# Substitutions in a nanobody designed against a Streptomyces DUF6299 family protein

The target is a DUF6299 family protein from an unclassified Streptomyces.

Target sequence: MPLRPVLGALGAATAAVLALSTPATAAPGDNLTIDQTARLSADGTVTVYGTYRCFDASGPAFVGAAISQDPSATRYGIGGTRAVCDGAYHRWHDSGTVTSNRLTPGPARVEAALVELRPHNGLPLPHIHASHERNVVLVED

Starting nanobody (both chains are numbered sequentially): QVQLQESGGGLVQAGGSLRLSCAASGSALKDSYTTWYRQAPGKQREWVATMILNFFMLYASSVEGRFTLSRDNAKNTVYLQMNSLKPEDTAVYYCNLLRGGDGYWGQGTQVTVSS

In silico complex, binder last:
Amino acid sequence: MPLRPVLGALGAATAAVLALSTPATAAPGDNLTIDQTARLSADGTVTVYGTYRCFDASGPAFVGAAISQDPSATRYGIGGTRAVCDGAYHRWHDSGTVTSNRLTPGPARVEAALVELRPHNGLPLPHIHASHERNVVLVED
Amino acid sequence: QVQLQESGGGLVQAGGSLRLSCAASGSALKDSYTTWYRQAPGKQREWVATMILNFFMLYASSVEGRFTLSRDNAKNTVYLQMNSLKPEDTAVYYCNLLRGGDGYWGQGTQVTVSS
Repeated sequence: MPLRPVLGALGAATAAVLALSTPATAAPGDNLTIDQTARLSADGTVTVYGTYRCFDASGPAFVGAAISQDPSATRYGIGGTRAVCDGAYHRWHDSGTVTSNRLTPGPARVEAALVELRPHNGLPLPHIHASHERNVVLVED
Repeated sequence: QVQLQESGGGLVQAGGSLRLSCAASGSALKDSYTTWYRQAPGKQREWVATMILNFFMLYASSVEGRFTLSRDNAKNTVYLQMNSLKPEDTAVYYCNLLRGGDGYWGQGTQVTVSS
């Protein structure tokens, strides 16, 4: 039975930086979510899940995530997965092994970003499609 | 207005190590993306590595396994640890910071790897 997350900080995770010329007839915008439950396996592997949607990628795109449990708080990068920006919703997950004893079941905070390395004059530059932060519950397998 | 200062370049023998620093003014690293590029004489500038929101790192295949990104939040500084350096790593290294849709460049730091 998954634990419900404790809402301590209402979330301010937004990636959108202002551009004003959004076409009214364009497909729905980019999106990134984080599921409220993350998994911790006995070997210290953490898995975080969610959904995304993005459009018009001309370079490789990825969803990366990190988790923390402490205000002083070492963030543990969980990894990244390739994203497909075809305008459809996709599920994502990232898994990574964190040093044992550093994370425990219970409340945690996850940060995630959907980023494309978009060519600009032949030079890949990061283009942020979406980012999100969420309090989640880390549950033991 | 963001100001970036790279440092840590120099002359090193092949197989050696250097650590580059990119120090940003104020708290500019928060909610930003930091990218290292390099440019050898007579060559186009090339992508080396990107730190995404301080936790997710991407590396060019030519440097993966040899270069490592890290940061110090208290010093508002991103580091590029370069190990097992090769003569082909010789270049001016530039730090770029993307924040709020705006990109900022440092002045560059020279790395020279002699055999």

Every structure and outcome here reflects a model's prediction of the interface rather than a laboratory measurement.

## Design 1: Phe56 to Tyr, Gly100 to Val

Changing Phe56 to Tyr in CDR2 and Gly100 to Val in CDR3 is strongly disfavored by the calculation. In the starting nanobody, Phe56 lies against the target's Phe62, Gly64, Gly79 and Gly80, while Gly100 makes no consistent contact. Glycines leave a strand's backbone exposed, offering a flat surface that suits a ring. The variant cannot be placed reliably, so neither substitution can be singled out.

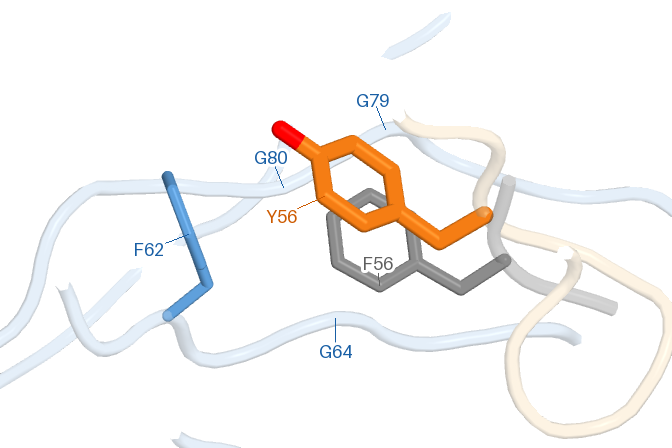
Phe56 to Tyr near target Phe62, Gly64, Gly79 and Gly80, with the old side chain in gray, the new in orange and target residues in blue. Dashes in these pictures mark polar contacts in a single prediction; some don't hold up in repeat predictions, and the text doesn't count them.

## Design 2: Leu58 to Lys

With Leu58 to Lys in CDR2, predicted affinity is lower. Leucine touches the target's Phe62 and Leu117, whereas lysine reaches only Phe62. The binder's Thr50 and Ile52 pick up contacts with this patch, but a charged side chain probably suits its nonpolar surface poorly.

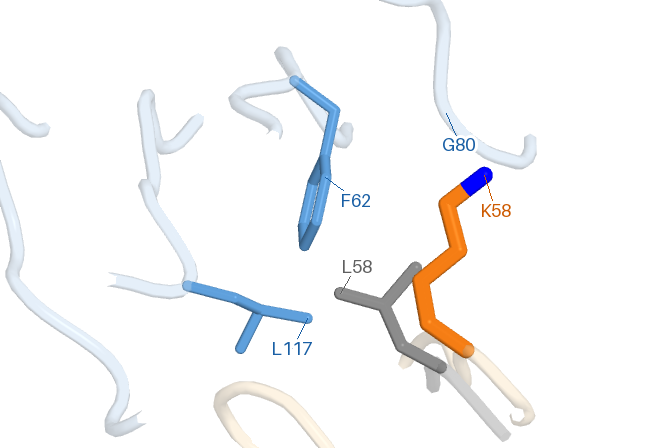
Leu58 to Lys beside target Phe62, Gly80 and Leu117.

## Design 3: Phe55 to Met, Phe56 to Trp, Leu58 to Arg

Combining Phe55 to Met, Phe56 to Trp and Leu58 to Arg in CDR2 gives a large predicted loss. Phe55 originally rests on the target's Ala66 and Glu111, and the other two residues flank target Phe62. No dependable binding arrangement emerges, leaving the separate effects of shape, bulk and charge unknown.

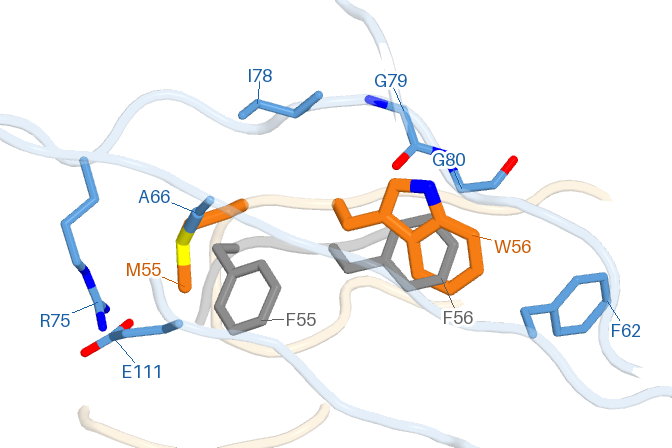
Phe56 to Trp and Phe55 to Met near target Phe62, Ala66, Gly79, Gly80 and Glu111.

## Design 4: Asn54 to Leu

Asn54 to Leu in CDR2 leaves predicted affinity essentially unchanged. Both side chains only graze the target's Arg75, so there is apparently little to gain or lose. The starting nanobody remains the current lead.

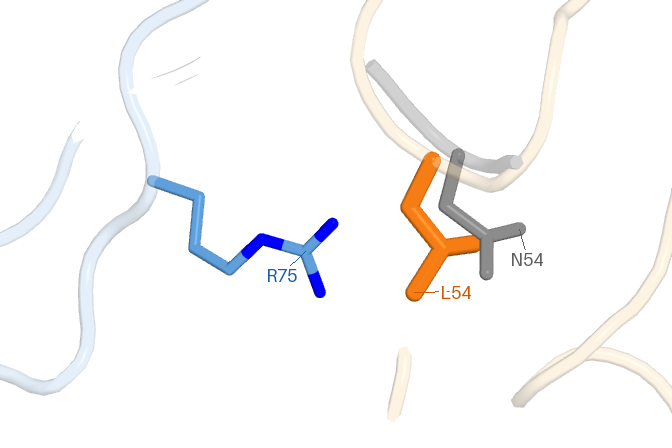
Asn54 to Leu beside target Arg75.

## Design 5: Thr35 to Met

Thr35 to Met in CDR1 is expected to reduce affinity. Threonine just brushes the target's Pro126, while the longer methionine engages Leu125 and Pro126. The binder's Ile52 also gains contact with target Pro126 and Ile128. These additions do not explain the result: more contact need not mean a better fit.

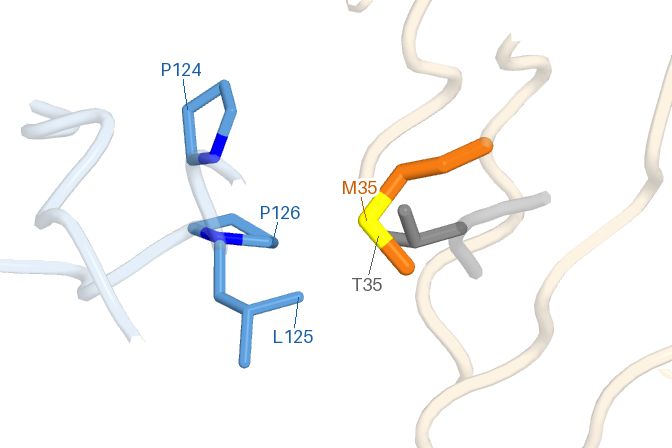
Thr35 to Met beside target Pro124, Leu125 and Pro126.

## Design 6: Gly100 to Trp

Predicted binding is weaker after Gly100 to Trp in CDR3. Neither residue holds a steady contact with the target, yet the nanobody changes position. Replacing flexible glycine may alter the loop's shape, though the contacts cannot confirm this.

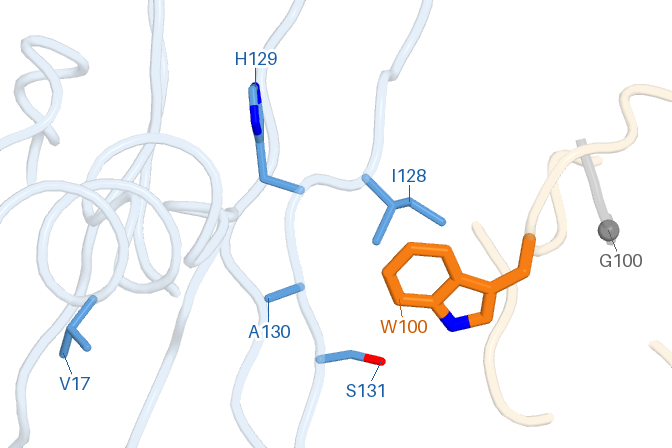
Gly100 to Trp with target Val17, Ile128, His129, Ala130 and Ser131.

## Design 7: Asn54 to Trp, Phe55 to Tyr, Leu98 to Phe

Asn54 to Trp and Phe55 to Tyr in CDR2, with Leu98 to Phe in CDR3, give a predicted loss. The nanobody moves, and neither Trp54 nor Phe98 finds a lasting partner, giving up the contacts with target Arg75 and Pro126, respectively. Tyr55 keeps target Ala66 but loses Glu111. The larger side chains may collectively fit less well.

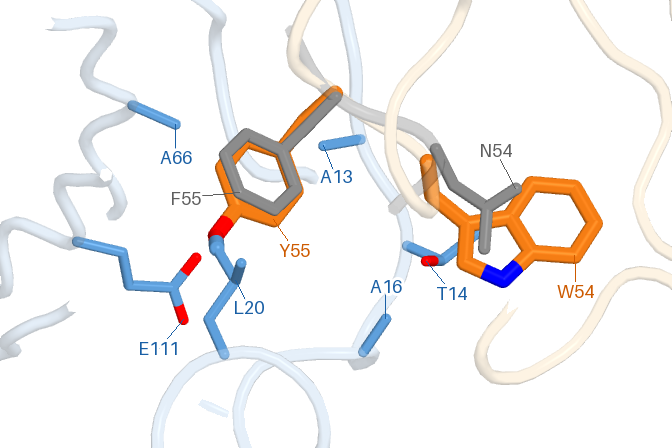
Phe55 to Tyr and Asn54 to Trp near target Ala13, Leu20, Ala66 and Glu111, with the old binder superimposed on the new pose.

## Design 8: Leu53 to Asp, Gly103 to Gln

Leu53 to Asp in CDR2 together with Gly103 to Gln in CDR3 is favored by the calculation. Position 53 trades a nonpolar contact with the target's Ala113 for a salt bridge to Arg75. Gln103 reaches target Leu125, where glycine had no stable contact. As the nanobody resettles, its Phe55 takes over Ala113.

Charge pairing and added packing could each contribute. Both substitutions are carried forward in the current lead.

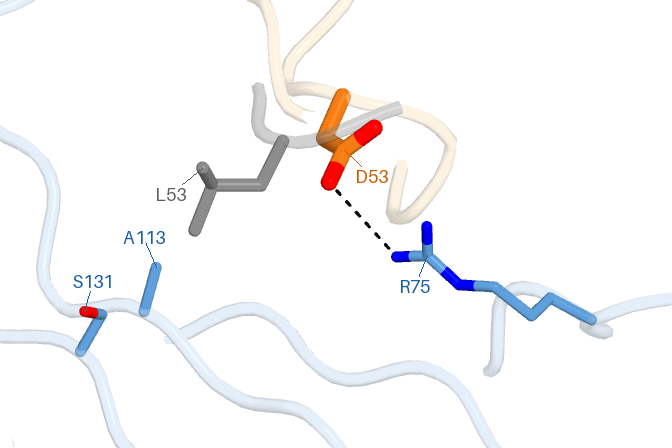
Leu53 to Asp near target Arg75, Ala113 and Ser131.

## Design 9: Phe56 to Leu

Phe56 to Leu in CDR2 lowers predicted affinity relative to the current lead. Leucine keeps the target's Gly64 but loses Phe62, Gly79 and Gly80, suggesting that it covers this flat surface less well than the ring. The binder's Thr50 gains target Pro126, but Asp53 loses its salt bridge.

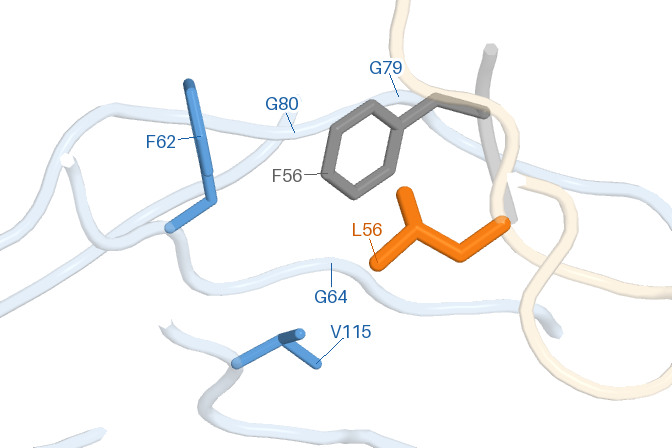
Phe56 to Leu among target Phe62, Gly64, Gly79, Gly80 and Val115.

## Design 10: Thr50 to His, Asn54 to Tyr, Leu58 to Phe

The calculation strongly disfavors Thr50 to His, Asn54 to Tyr and Leu58 to Phe, all in CDR2. In the current lead, Thr50 touches target Leu117, Leu58 touches Phe62 and Leu117, and Asn54 hydrogen-bonds to Arg75, including its backbone. The new rings might crowd these sites, but the modelled complex is too uncertain to tell.

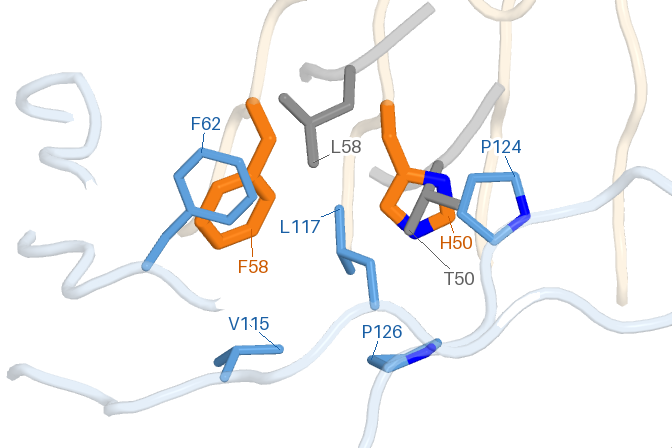
Leu58 to Phe and Thr50 to His near target Phe62, Val115, Leu117 and Pro126.

## Design 11: Asn54 to Glu

Asn54 to Glu in CDR2 is expected to enhance affinity. Asparagine's hydrogen bonds to the target's Arg75 give way to a salt bridge and packing against the same residue. Glutamate's extra length and negative charge plausibly complement arginine better than a neutral amide does. This design becomes the current lead.

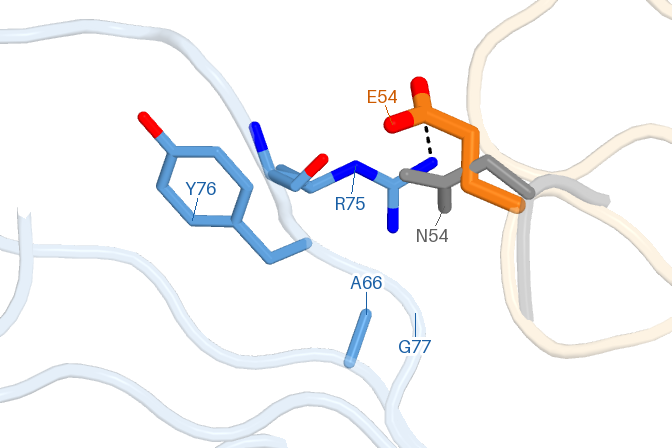
Asn54 to Glu near target Ala66, Arg75, Tyr76 and Gly77.

## Design 12: Ile52 to Val, Phe56 to Ile, Leu98 to Ala

Predicted binding is much weaker with Ile52 to Val and Phe56 to Ile in CDR2 and Leu98 to Ala in CDR3. The nanobody repositions, and residue 52 moves from target Val115 to Ile128. Residue 56 keeps Gly64 but exchanges Phe62, Gly79 and Gly80 for Glu111, Ala112 and Ala113. Ala98 no longer reaches Pro126, and the binder's Leu58 leaves Leu117 for Val115. The smaller side chains may together pack too loosely.

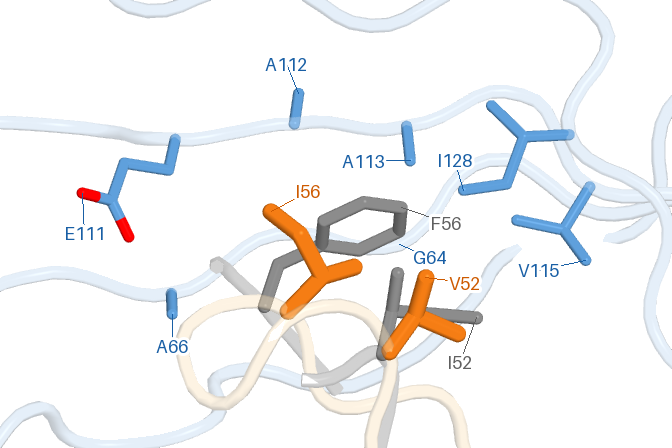
Phe56 to Ile and Ile52 to Val near target Gly64, Ala113, Val115 and Ile128, with the old binder superimposed on the new pose.

## Design 13: Phe56 to Ile

On its own, Phe56 to Ile produces a large predicted loss. Isoleucine sits on the target's Gly64, Ala65 and Ala112, abandoning Phe62, Gly79 and Gly80. In the shifted complex, the binder's framework residue Trp47 gains Phe62, Leu58 swaps Leu117 for Val115, and Leu98 loses Pro126. With these neighbors, the branched side chain seems a poor replacement for the ring.

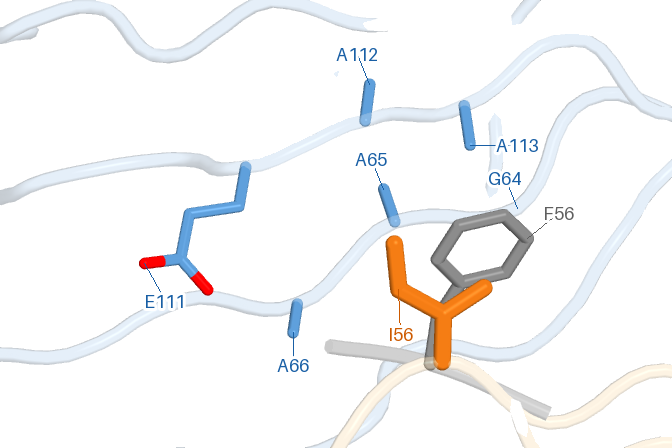
Phe56 to Ile near target Gly64, Ala65 and Ala112, with the old binder superimposed on the new pose.

## Design 14: Tyr33 to Phe, Phe55 to Ala, Phe56 to Ile

Tyr33 to Phe in CDR1, with Phe55 to Ala and Phe56 to Ile in CDR2, yields a predicted gain. Residue 33 keeps the target's Pro126 and Ile128 but releases Val115. In the preceding lead, Phe55 covers target Gly64 to Ala66 and Glu111 to Ala113 and makes a backbone hydrogen bond with Gly79. Ala55 instead touches Arg75, while Ile56 moves onto Gly64, Ala65 and Ala112.

The nanobody reorients: Trp47 gains target Phe62, Tyr37 packs against Pro124, and Asp53 adds a backbone hydrogen bond to Arg75, though Leu58 loses Leu117.

Ile56 has the same partners as in design 13, so the accompanying substitutions make the difference. Shrinking residue 55 may free the surface that Ile56 occupies, but its effect cannot be separated from that of Phe33. All three substitutions enter the current lead.

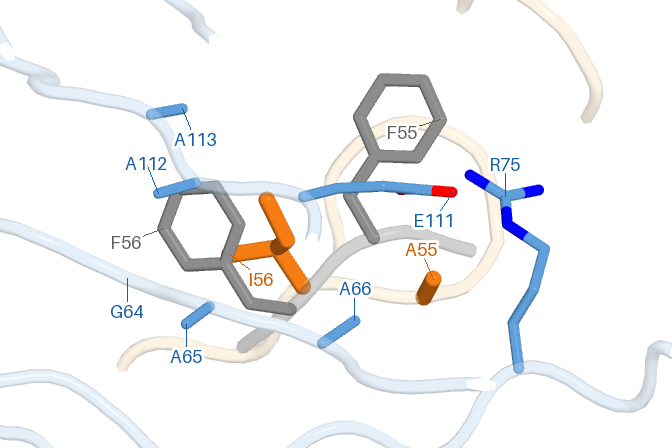
Phe55 to Ala and Phe56 to Ile near target Gly64, Ala65, Arg75 and Ala112, with the old binder superimposed on the new pose.

## Design 15: Asp53 to Tyr, Leu58 to Asn

Predicted affinity is far lower with Asp53 to Tyr and Leu58 to Asn in CDR2. Residue 53 gives up its salt bridge and hydrogen bond with target Arg75 to lie against Glu111, Ala112 and Ala113. Asn58 retains Phe62 but loses Val115. The binder shifts, and its Trp47, Thr50 and Ala55 also lose contacts. Its Asp31 now pairs with Arg75, apparently without making up for these losses.

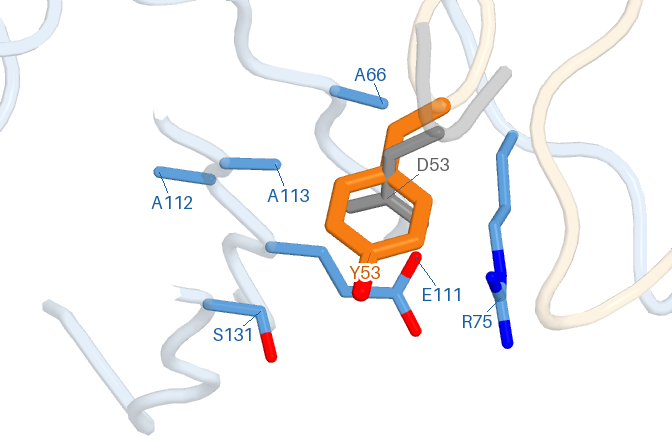
Asp53 to Tyr near target Arg75, Glu111, Ala112 and Ala113, with the old binder superimposed on the new pose.

## Design 16: Phe33 to Arg, Ile52 to Leu

Phe33 to Arg in CDR1 with Ile52 to Leu in CDR2 is disfavored by the calculation. Arginine still touches the target's Ile128 but replaces ring packing on Pro126 with a hydrogen bond to its backbone. Leu52 keeps Val115, while the binder's Leu98 loses Pro126. Thinner nonpolar coverage of the proline is a plausible cause, although neither substitution is tested alone.

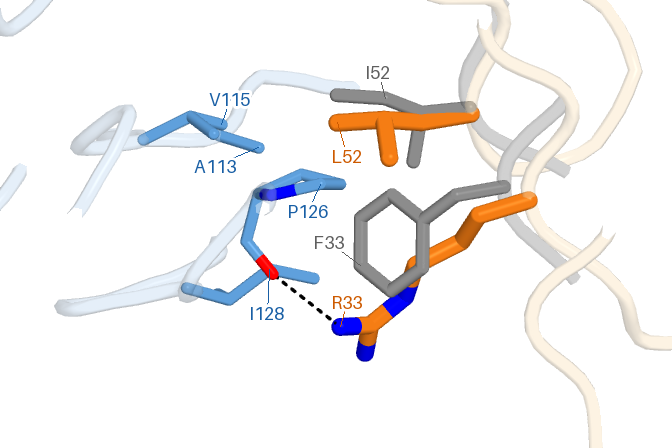
Phe33 to Arg and Ile52 to Leu near target Ala113, Val115, Pro126 and Ile128.

## Design 17: Ile56 to Val

Ile56 to Val in CDR2 is expected to reduce affinity sharply. One carbon shorter, valine keeps target Gly64 but trades Ala65 and Ala112 for Ala113. The binder's Asp53 also loses both its salt bridge and its hydrogen bond to Arg75. The fit at position 56 may therefore help hold the loop's acidic residue in place.

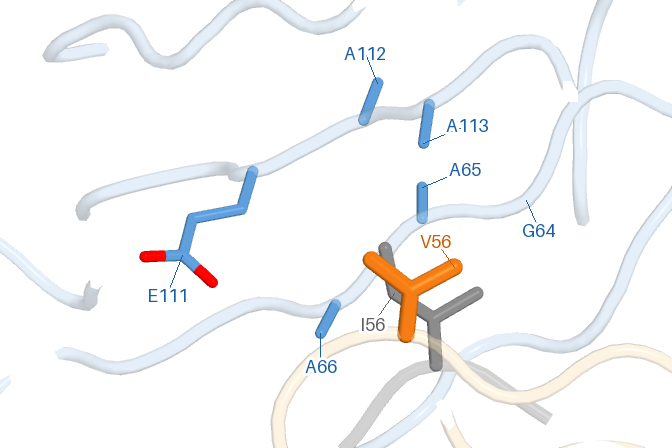
Ile56 to Val near target Gly64, Ala65, Ala112 and Ala113.

## Design 18: Ile56 to Phe, Leu98 to Val

Ile56 to Phe in CDR2 with Leu98 to Val in CDR3 makes predicted binding much weaker. In a displaced complex, the restored ring meets the target's Leu3, Gly64, Ala113 and Val115, without recovering Phe62, Gly79 or Gly80. Val98 loses Pro126 and only skims Leu125. The binder's Phe33 loses Ile128, Ile52 moves from Val115 to Pro126, and Asp53 loses its backbone hydrogen bond. Either substitution could be responsible.

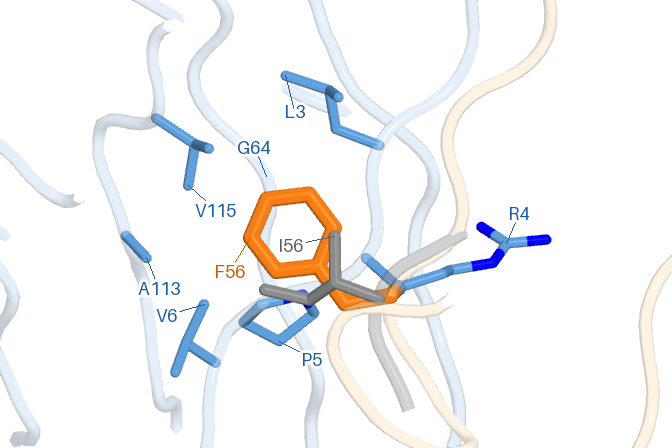
Ile56 to Phe near target Leu3, Gly64, Ala113 and Val115, with the old binder superimposed on the new pose.

## The resulting nanobody

Design 14 is the best overall, with a confidently modelled interface and much higher predicted affinity than the starting nanobody. It carries Tyr33 to Phe, Leu53 to Asp, Asn54 to Glu, Phe55 to Ala, Phe56 to Ile and Gly103 to Gln.

Final sequence: QVQLQESGGGLVQAGGSLRLSCAASGSALKDSFTTWYRQAPGKQREWVATMIDEAIMLYASSVEGRFTLSRDNAKNTVYLQMNSLKPEDTAVYYCNLLRGGDQYWGQGTQVTVSS

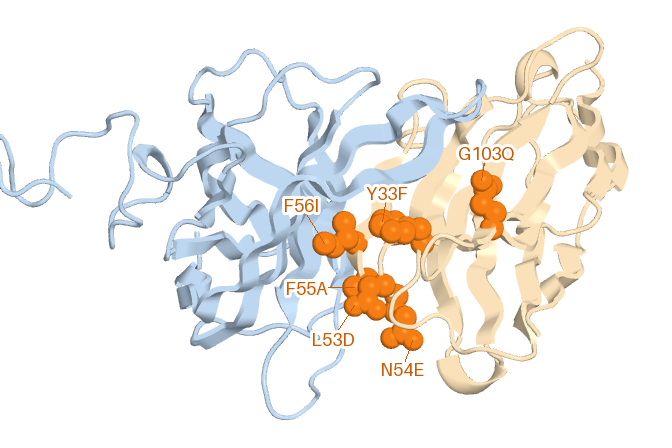
The final complex, with the target in pale blue, the binder in pale orange and side chains that differ from the start as orange spheres.

## What this target wants from a binder

The predictions favor acidic side chains at binder positions 53 and 54, facing the target's loop residue Arg75. Only the benefit of Glu54 is established by a single substitution.

On the target's strands they favor closely fitted nonpolar residues: Ile56 on Gly64, Ala65 and Ala112, Leu58 on Phe62 and Val115, and Ile52 on Val115. Ile56 is favored in the company of Ala55 and Phe33; with the original neighbors, phenylalanine is preferred.

The favored design also covers the target's stretch from Leu123 to Ile128. The binder's Phe33, Thr50 and Leu98 surround Pro126, and Gln103 meets Leu125. Framework residues Tyr37, Arg45 and Trp105 contact Leu123, Tyr37 hydrogen-bonds to the Pro124 backbone, and Trp47 spans Phe62, Leu117 and Pro124.

The calculations argue against lysine at 58, shortening Ile56 to valine, and added bulk from Met35 or Trp100. Replacing Leu98 or Asp53, or putting arginine at 33, is also disfavored, though only tested alongside other substitutions.